# Designing a minibinder for a DUF7041 domain-containing protein

Our target was a DUF7041 domain-containing protein from Entelegynae.

Target sequence: MEEVSEVKIPAFTPSDPSMWFTMLESTFEIAVPKPITTFRTKYNHCFVSLPSETAMSVRDIIISPEKTDPYAQLKSEIISRCGENKTQELLVGEQHLDR

Starting binder sequence: SLEFYRRNVRDALENLASFLKRKGVSSSVVAAVAAAPPTSEGLRRLKARISKSLGPSMMRRLERMMKVLSLLEEMLEKEEEKEKKKNQ

Predicted starting complex, target first:
């Protein structure tokens, strides 16, 4: 039997992708038989867990992932493209009012 | 939705139970994790049970997972409250 860690990945949270990544990364830390640490393995678990709509939203990243840290790239783009932009827009507006 | 967060709780508890079992934690604690209801009250009671049952070394390893359980507890509480208001 190989050293592949087995975990049940939390269901994606479309309304709060940042929360989902927090859950996902906790899952990586407690994976058996050993923690999931490599960026490629994290990327693969993330990718297979995405609903079809979310995967289509970031398919350019999935088809051509960067080689150094494809997980960080995918995480950043999912949060940016699929998260609740209304909350971020409100925060940006507040900063704009501050000058 | 309520069922969405309940599914996430079940998955998280399954992972936690597998981890604790692998680490040789008592079968009663592992069973409590695996059987915990996916509700805000269930998670609250489970977190207390885990904190009382596990030593400081294991609790340090579970620090992020305990934060996740607290986040899920909060989200469940909000969804449960919405469900109660609809039934009033």
């Amino acid at each position: 039997m190989e050293e592949v860690s087995e975990v049940k990945i939390p269901a994606f949270t479309p309304s709060d992708p940042s929360m989902w990544f927090t859950m996902l990364e906790s899952t990586f830390e407690i994976a058996v038989p050993k923690p999931i640490t490599t960026f490629r393995t994290k990327y693969n678990h993330c990718f297979v867990s995405l609903p079809s709509e979310t995967a289509m939203s970031v398919r350019d990243i999935i088809i051509s992932p960067e080689k150094t840290d494809p997980y960080a790239q995918l995480k950043s783009e999912i949060i940016s493209r699929c998260g609740e932009n209304k909350t971020q827009e409100l925060l940006v507006g507040e900063q704009h009012l501050d000058r | 939705s309520l069922e969405f967060y309940r599914r996430n709780v079940r998955d998280a508890l399954e992972n936690l139970a597998s981890f604790l079992k692998r680490k040789g934690v008592s079968s009663s604690v592992v069973a409590a994790v695996a059987a915990a209801p996916p509700t805000s009250e269930g998670l609250r009671r489970l977190k207390a049970r885990i904190s009382k049952s596990l030593g400081p070394s294991m609790m340090r390893r579970l620090e992020r997972m305990m934060k996740v359980l607290s986040l899920l507890e909060e989200m469940l509480e909000k969804e449960e409250e919405k469900e109660k208001k609809k039934n009033q």

Every structure and binding effect here was computed rather than measured.

## Target K8 and the methionines M19 and M23

In round 1, predicted affinity for the N15L variant went down. N15, on the binder's helix 1, had rested against target V7 and K8 and hydrogen-bonded to the K8 backbone. The variant could not be placed reliably on the target, but a leucine side chain cannot form that bond, which probably mattered.

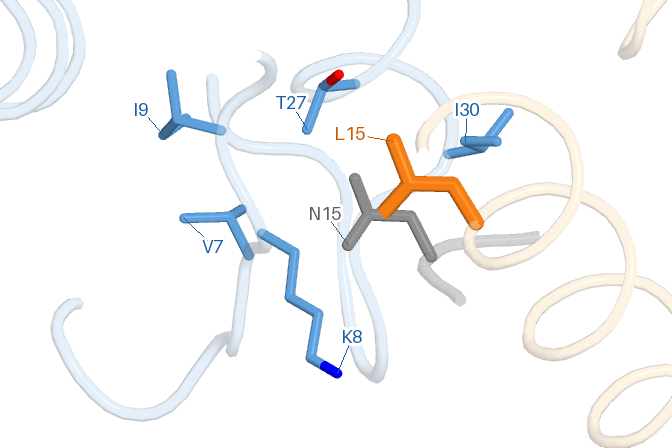
N15L near target V7, K8 and I9, with the old side chain gray, the new one orange and target residues blue. Here and below, any dashes link polar atoms that lie close in one sampled model; a bond that most other predictions lack is treated as absent in the text.

In round 2 we examined M75R, and modelled binding was diminished by it. M75, on binder helix 4, had packed against target M19. The variant's position was uncertain, so we could only infer that a charged group suited this greasy contact poorly.

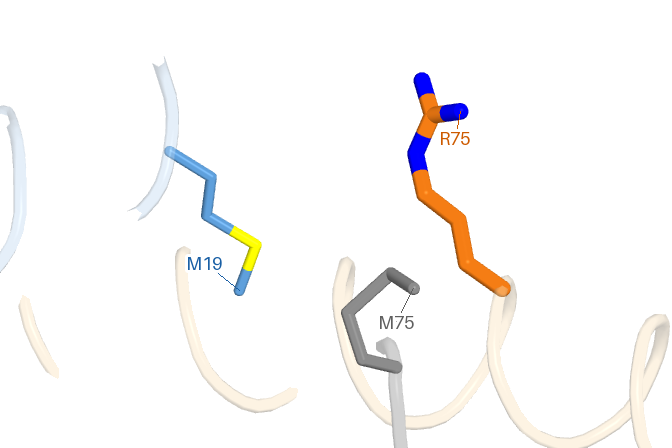
M75R beside target M19, with the variant laid onto the earlier design's pose.

It was N8D+V68R that we evaluated in round 3, and the result was predicted to be a far looser binder than the parent sequence. Binder N8 had touched target P10, A11 and M23 and bonded to the A11 backbone, while binder V68 had sat against target T22 and M23. No dependable complex emerged. Both changes brought charge to a largely nonpolar surface, and either could have been responsible.

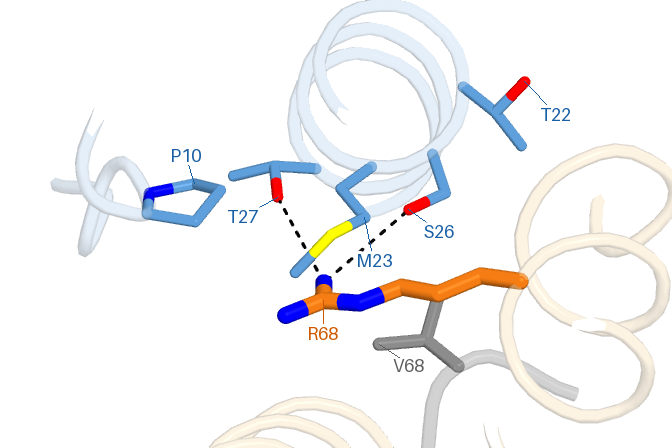
V68R among target P10, T22, M23, S26 and T27.

According to the prediction for round 4, the L72M variant bound far worse than the parent sequence. Binder L72 had leaned on target M23, and the variant found no convincing fit. Perhaps leucine's branched shape mattered, but the contacts did not explain so large a loss.

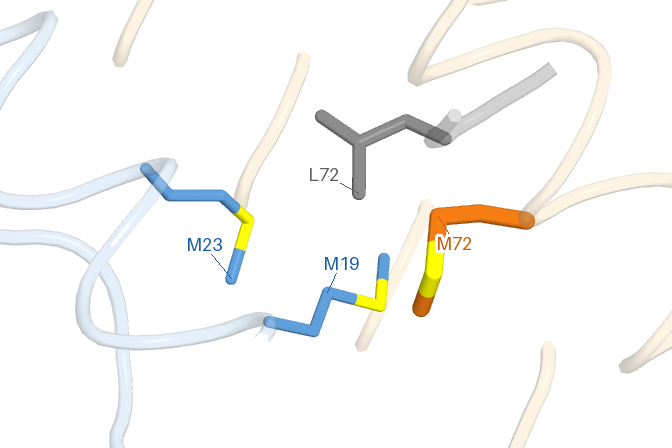
L72M near target M19 and M23, with the variant superimposed on the earlier pose.

## Around the target helix and the P33 loop

Following R22H in round 5, the binder was predicted to bind more strongly. On binder helix 1, histidine kept arginine's packing against target V32 and P33 and added a hydrogen bond to the P33 backbone. The compact ring plausibly held a polar group at a better distance from this loop. This variant became the parent sequence.

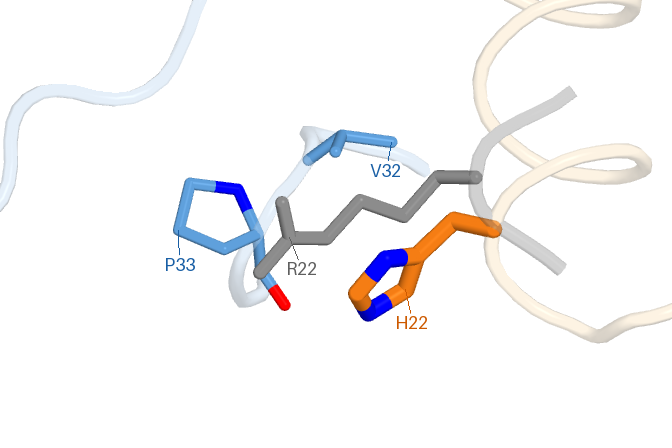
R22H beside target V32 and P33.

Predicted affinity for round 6's R7I+L16Y variant went down. Binder position 7 lost a faint contact with target A11. Binder L16 had only grazed target I30, whereas tyrosine packed against it and hydrogen-bonded to target S26. Elsewhere, binder D11 gained a salt bridge to target K8, but binder M65 lost its contact with target I30. The bulky ring may have displaced M65, although the two changes were not separated.

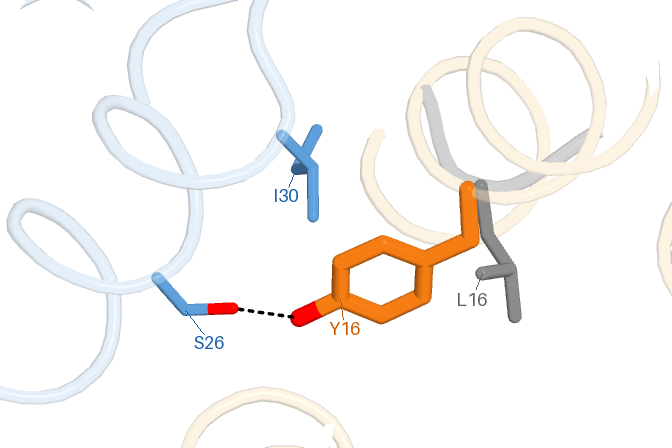
L16Y beside target S26 and I30.

Round 7 examined R7K+L71P, and computed binding was essentially unaffected. Binder position 7 again lost its brush with target A11, proline at 71 met target M19 as leucine had, and binder N8 gained packing against target P10 and A11. Proline usually strains a helix, yet the pair showed no net cost. Neither change was kept.

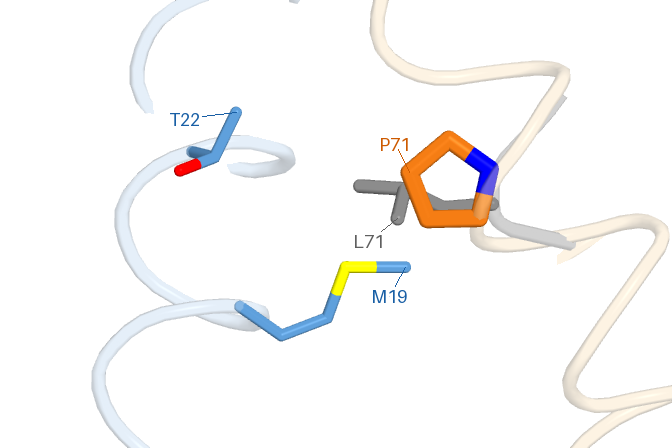
L71P near target M19 and T22.

## The target's extended stretch, V7 to T13

It was D11K that came up in round 8, and it gave a tighter predicted binder than the parent sequence. Like aspartate, the binder's new lysine lay against target K8, but it also hydrogen-bonded to the backbone of target I9. Binder E14 lost its salt bridge to K8, so reaching the backbone apparently outweighed pairing charges. D11K was carried forward with R22H.

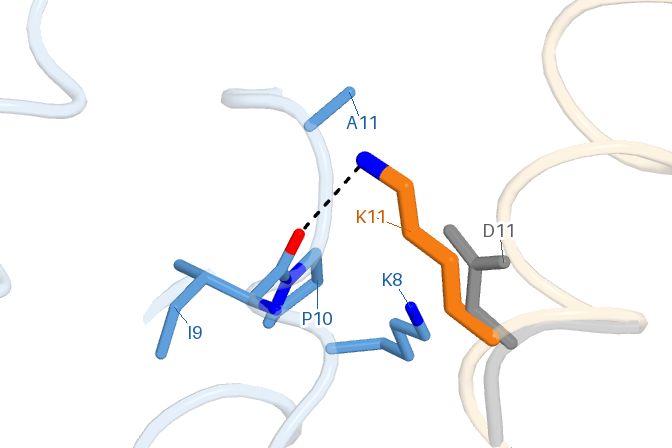
D11K alongside target K8, I9, P10 and A11.

According to round 9's prediction, the N15K variant bound far worse than the parent sequence. Binder N15 had still been touching target V7 and K8 and bonding to the K8 backbone, and its replacement left no trustworthy arrangement. With both leucine and lysine disfavored, the site seemed to need asparagine's short amide, which can both donate and accept hydrogen bonds.

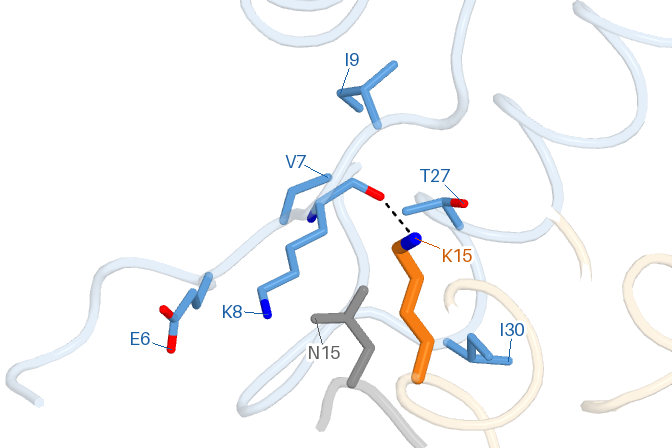
N15K near target E6 through I9, T27 and I30.

Following F4V+L16Y in round 10, the binder was expected to bind far more weakly. Binder F4 had covered target A11, F12 and T13, and binder L16 by then packed against target I30. The new contacts could not be established. Valine offers less surface than phenylalanine, and tyrosine may have crowded its neighbors, but neither was tested alone.

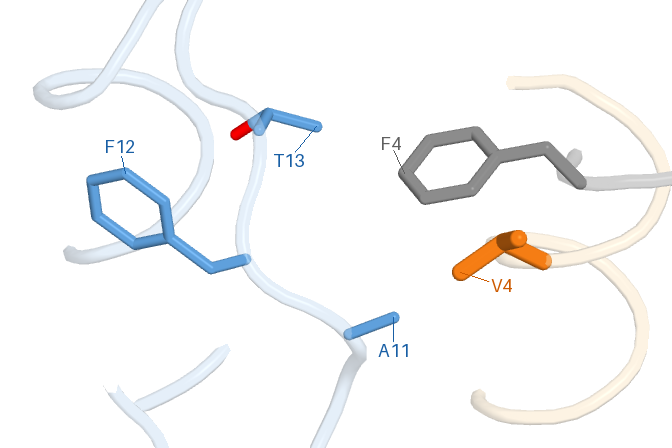
F4V near target A11, F12 and T13, with the variant placed on the earlier pose.

In round 11, predicted affinity for the N8Q variant fell sharply. Binder N8 had nestled against target P10 and A11 and bonded to the A11 backbone. Glutamine carries the same amide one carbon farther out, and the variant had no well-defined placement. The extra length seemed hard to accommodate in this parent sequence.

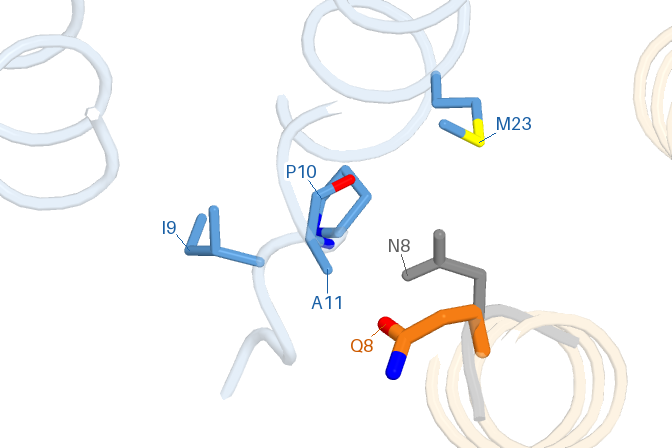
N8Q near target I9, P10, A11 and M23, with the variant overlaid on the earlier pose.

## The target helix and neighboring A11 and T13

In round 12 we examined R61Q, which left predicted binding about the same. R61, on binder helix 4, had only skimmed target E29 and P35, and glutamine skimmed E29 alone. Binder L16 also lost its packing against target I30. Position 61 appeared peripheral, and the change was not retained.

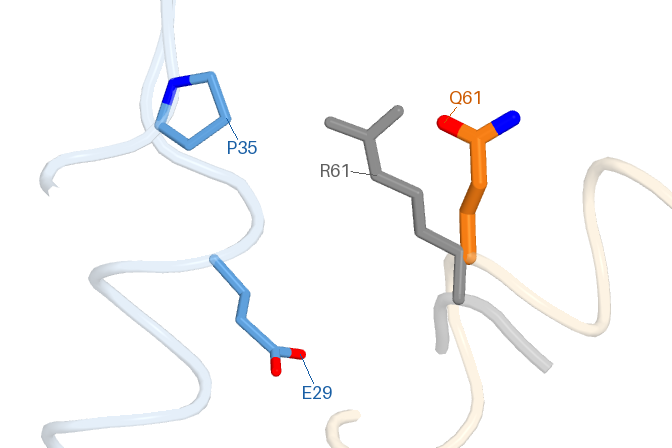
R61Q near target E29 and P35.

It was Y5W+M65P that we evaluated in round 13, and the modelled binder was tighter than the parent sequence. Y5, on binder helix 1, had made no consistent contact, but tryptophan reached target T13, M19 and M23. Binder M65 had packed against target I30, whereas proline only brushed S26, E29 and I30.

The broad indole ring, spanning the target's loop and helix, offered an attractive explanation, although proline might also have helped by reshaping binder helix 4. The credit belonged to the pair, and both changes entered the parent sequence.

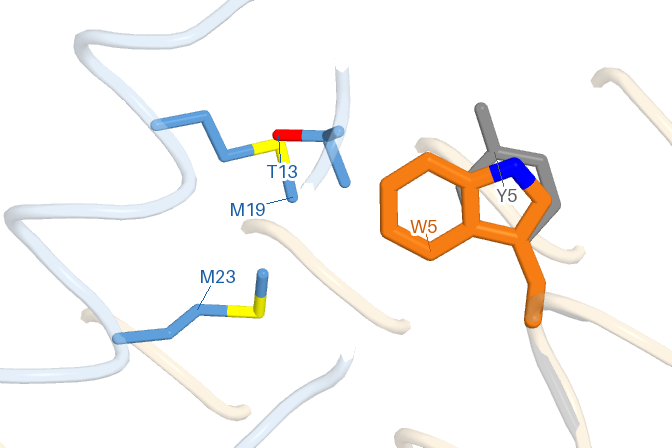
Y5W with target T13, M19 and M23.

According to the prediction for round 14, the N8Q variant bound much like the new parent sequence. Glutamine kept the hydrogen bond to the target A11 backbone but lost asparagine's packing against P10 and A11. Meanwhile, binder V68 gained contact with target S26, and binder L71 with target T22. A change that had been very costly in round 11 was thus tolerated, perhaps because Y5W+M65P had steadied the interface. It was not carried forward.

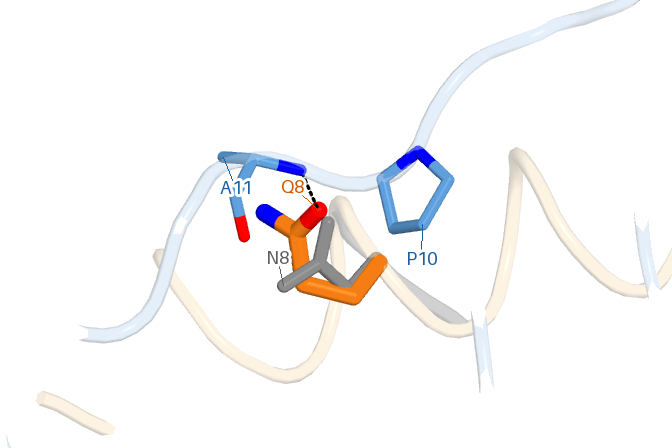
N8Q beside target P10 and A11, with the old binder laid onto the new pose.

Following R64K in round 15, the binder was computed to bind about as strongly as before. R64, on binder helix 4, by then made only glancing contact with target S26 and E29. Lysine packed against both and formed a salt bridge with E29. Water competes for exposed charges, which may explain why this brought no gain. Arginine stayed.

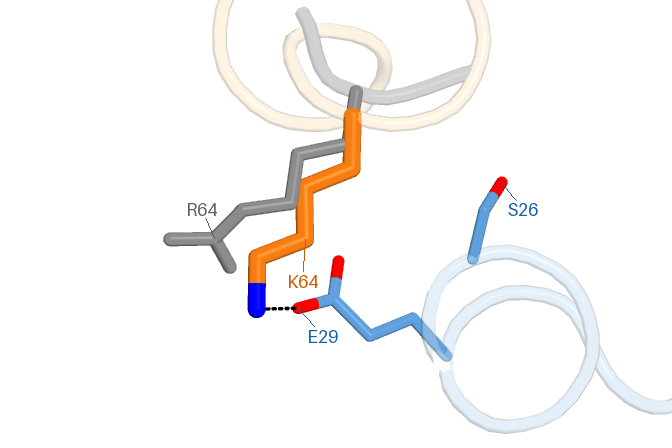
R64K beside target S26 and E29.

In round 16, predicted affinity for the R64Y variant went down. Where arginine had hardly engaged, tyrosine lay against target T22, E25, S26 and E29. Binder V68 also gained contact with target S26, and binder L72 with target M19. These added contacts did not explain the loss, though an aromatic ring may have been a poor partner for the target's glutamates.

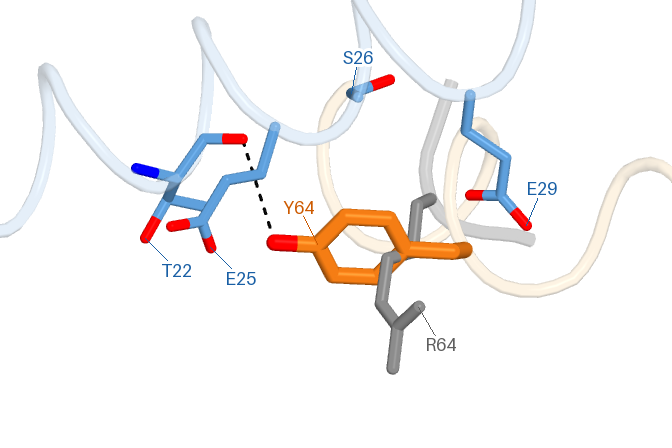
R64Y among target T22, E25, S26 and E29.

## The whole interface

The best design carried Y5W+D11K+R22H+M65P. It was predicted to bind far better than the starting binder, and its interface was modelled with confidence.

Final binder sequence: SLEFWRRNVRKALENLASFLKHKGVSSSVVAAVAAAPPTSEGLRRLKARISKSLGPSMMRRLERPMKVLSLLEEMLEKEEEKEKKKNQ

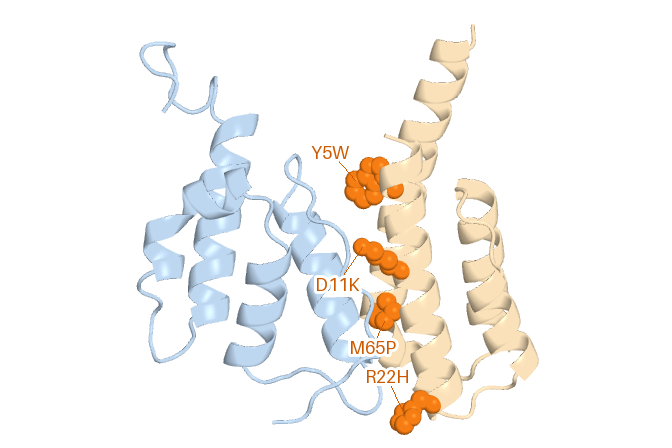
The final complex, with the target pale blue, the binder pale orange and side chains that differ from the start as orange spheres.

So what did this target want? The predictions favored polar side chains on binder helix 1 that reached the backbone of the target's loops: N8 to target A11, K11 to I9, N15 to K8, and H22 to P33. Position 15 preferred asparagine to both alternatives, while position 8 accepted glutamine only after Y5W+M65P.

Around those bonds, the predictions favored hydrophobic packing. Binder F4 covered target A11 and T13, and W5, introduced together with P65, spanned target T13, M19 and M23. Binder L16 and F19 met target I30, binder V68 met target T22 and M23, and binder M75 met target M19. Leucine was strongly preferred to methionine at binder position 72.

The predictions argued against new charges facing the target's methionines, tyrosine at binder position 64, and both pairs containing L16Y, one of which also shrank F4. Extra salt bridges or contacts did not reliably improve predicted binding, and the favored design instead combined hydrogen bonds to the target's backbone with nonpolar cover for its helix.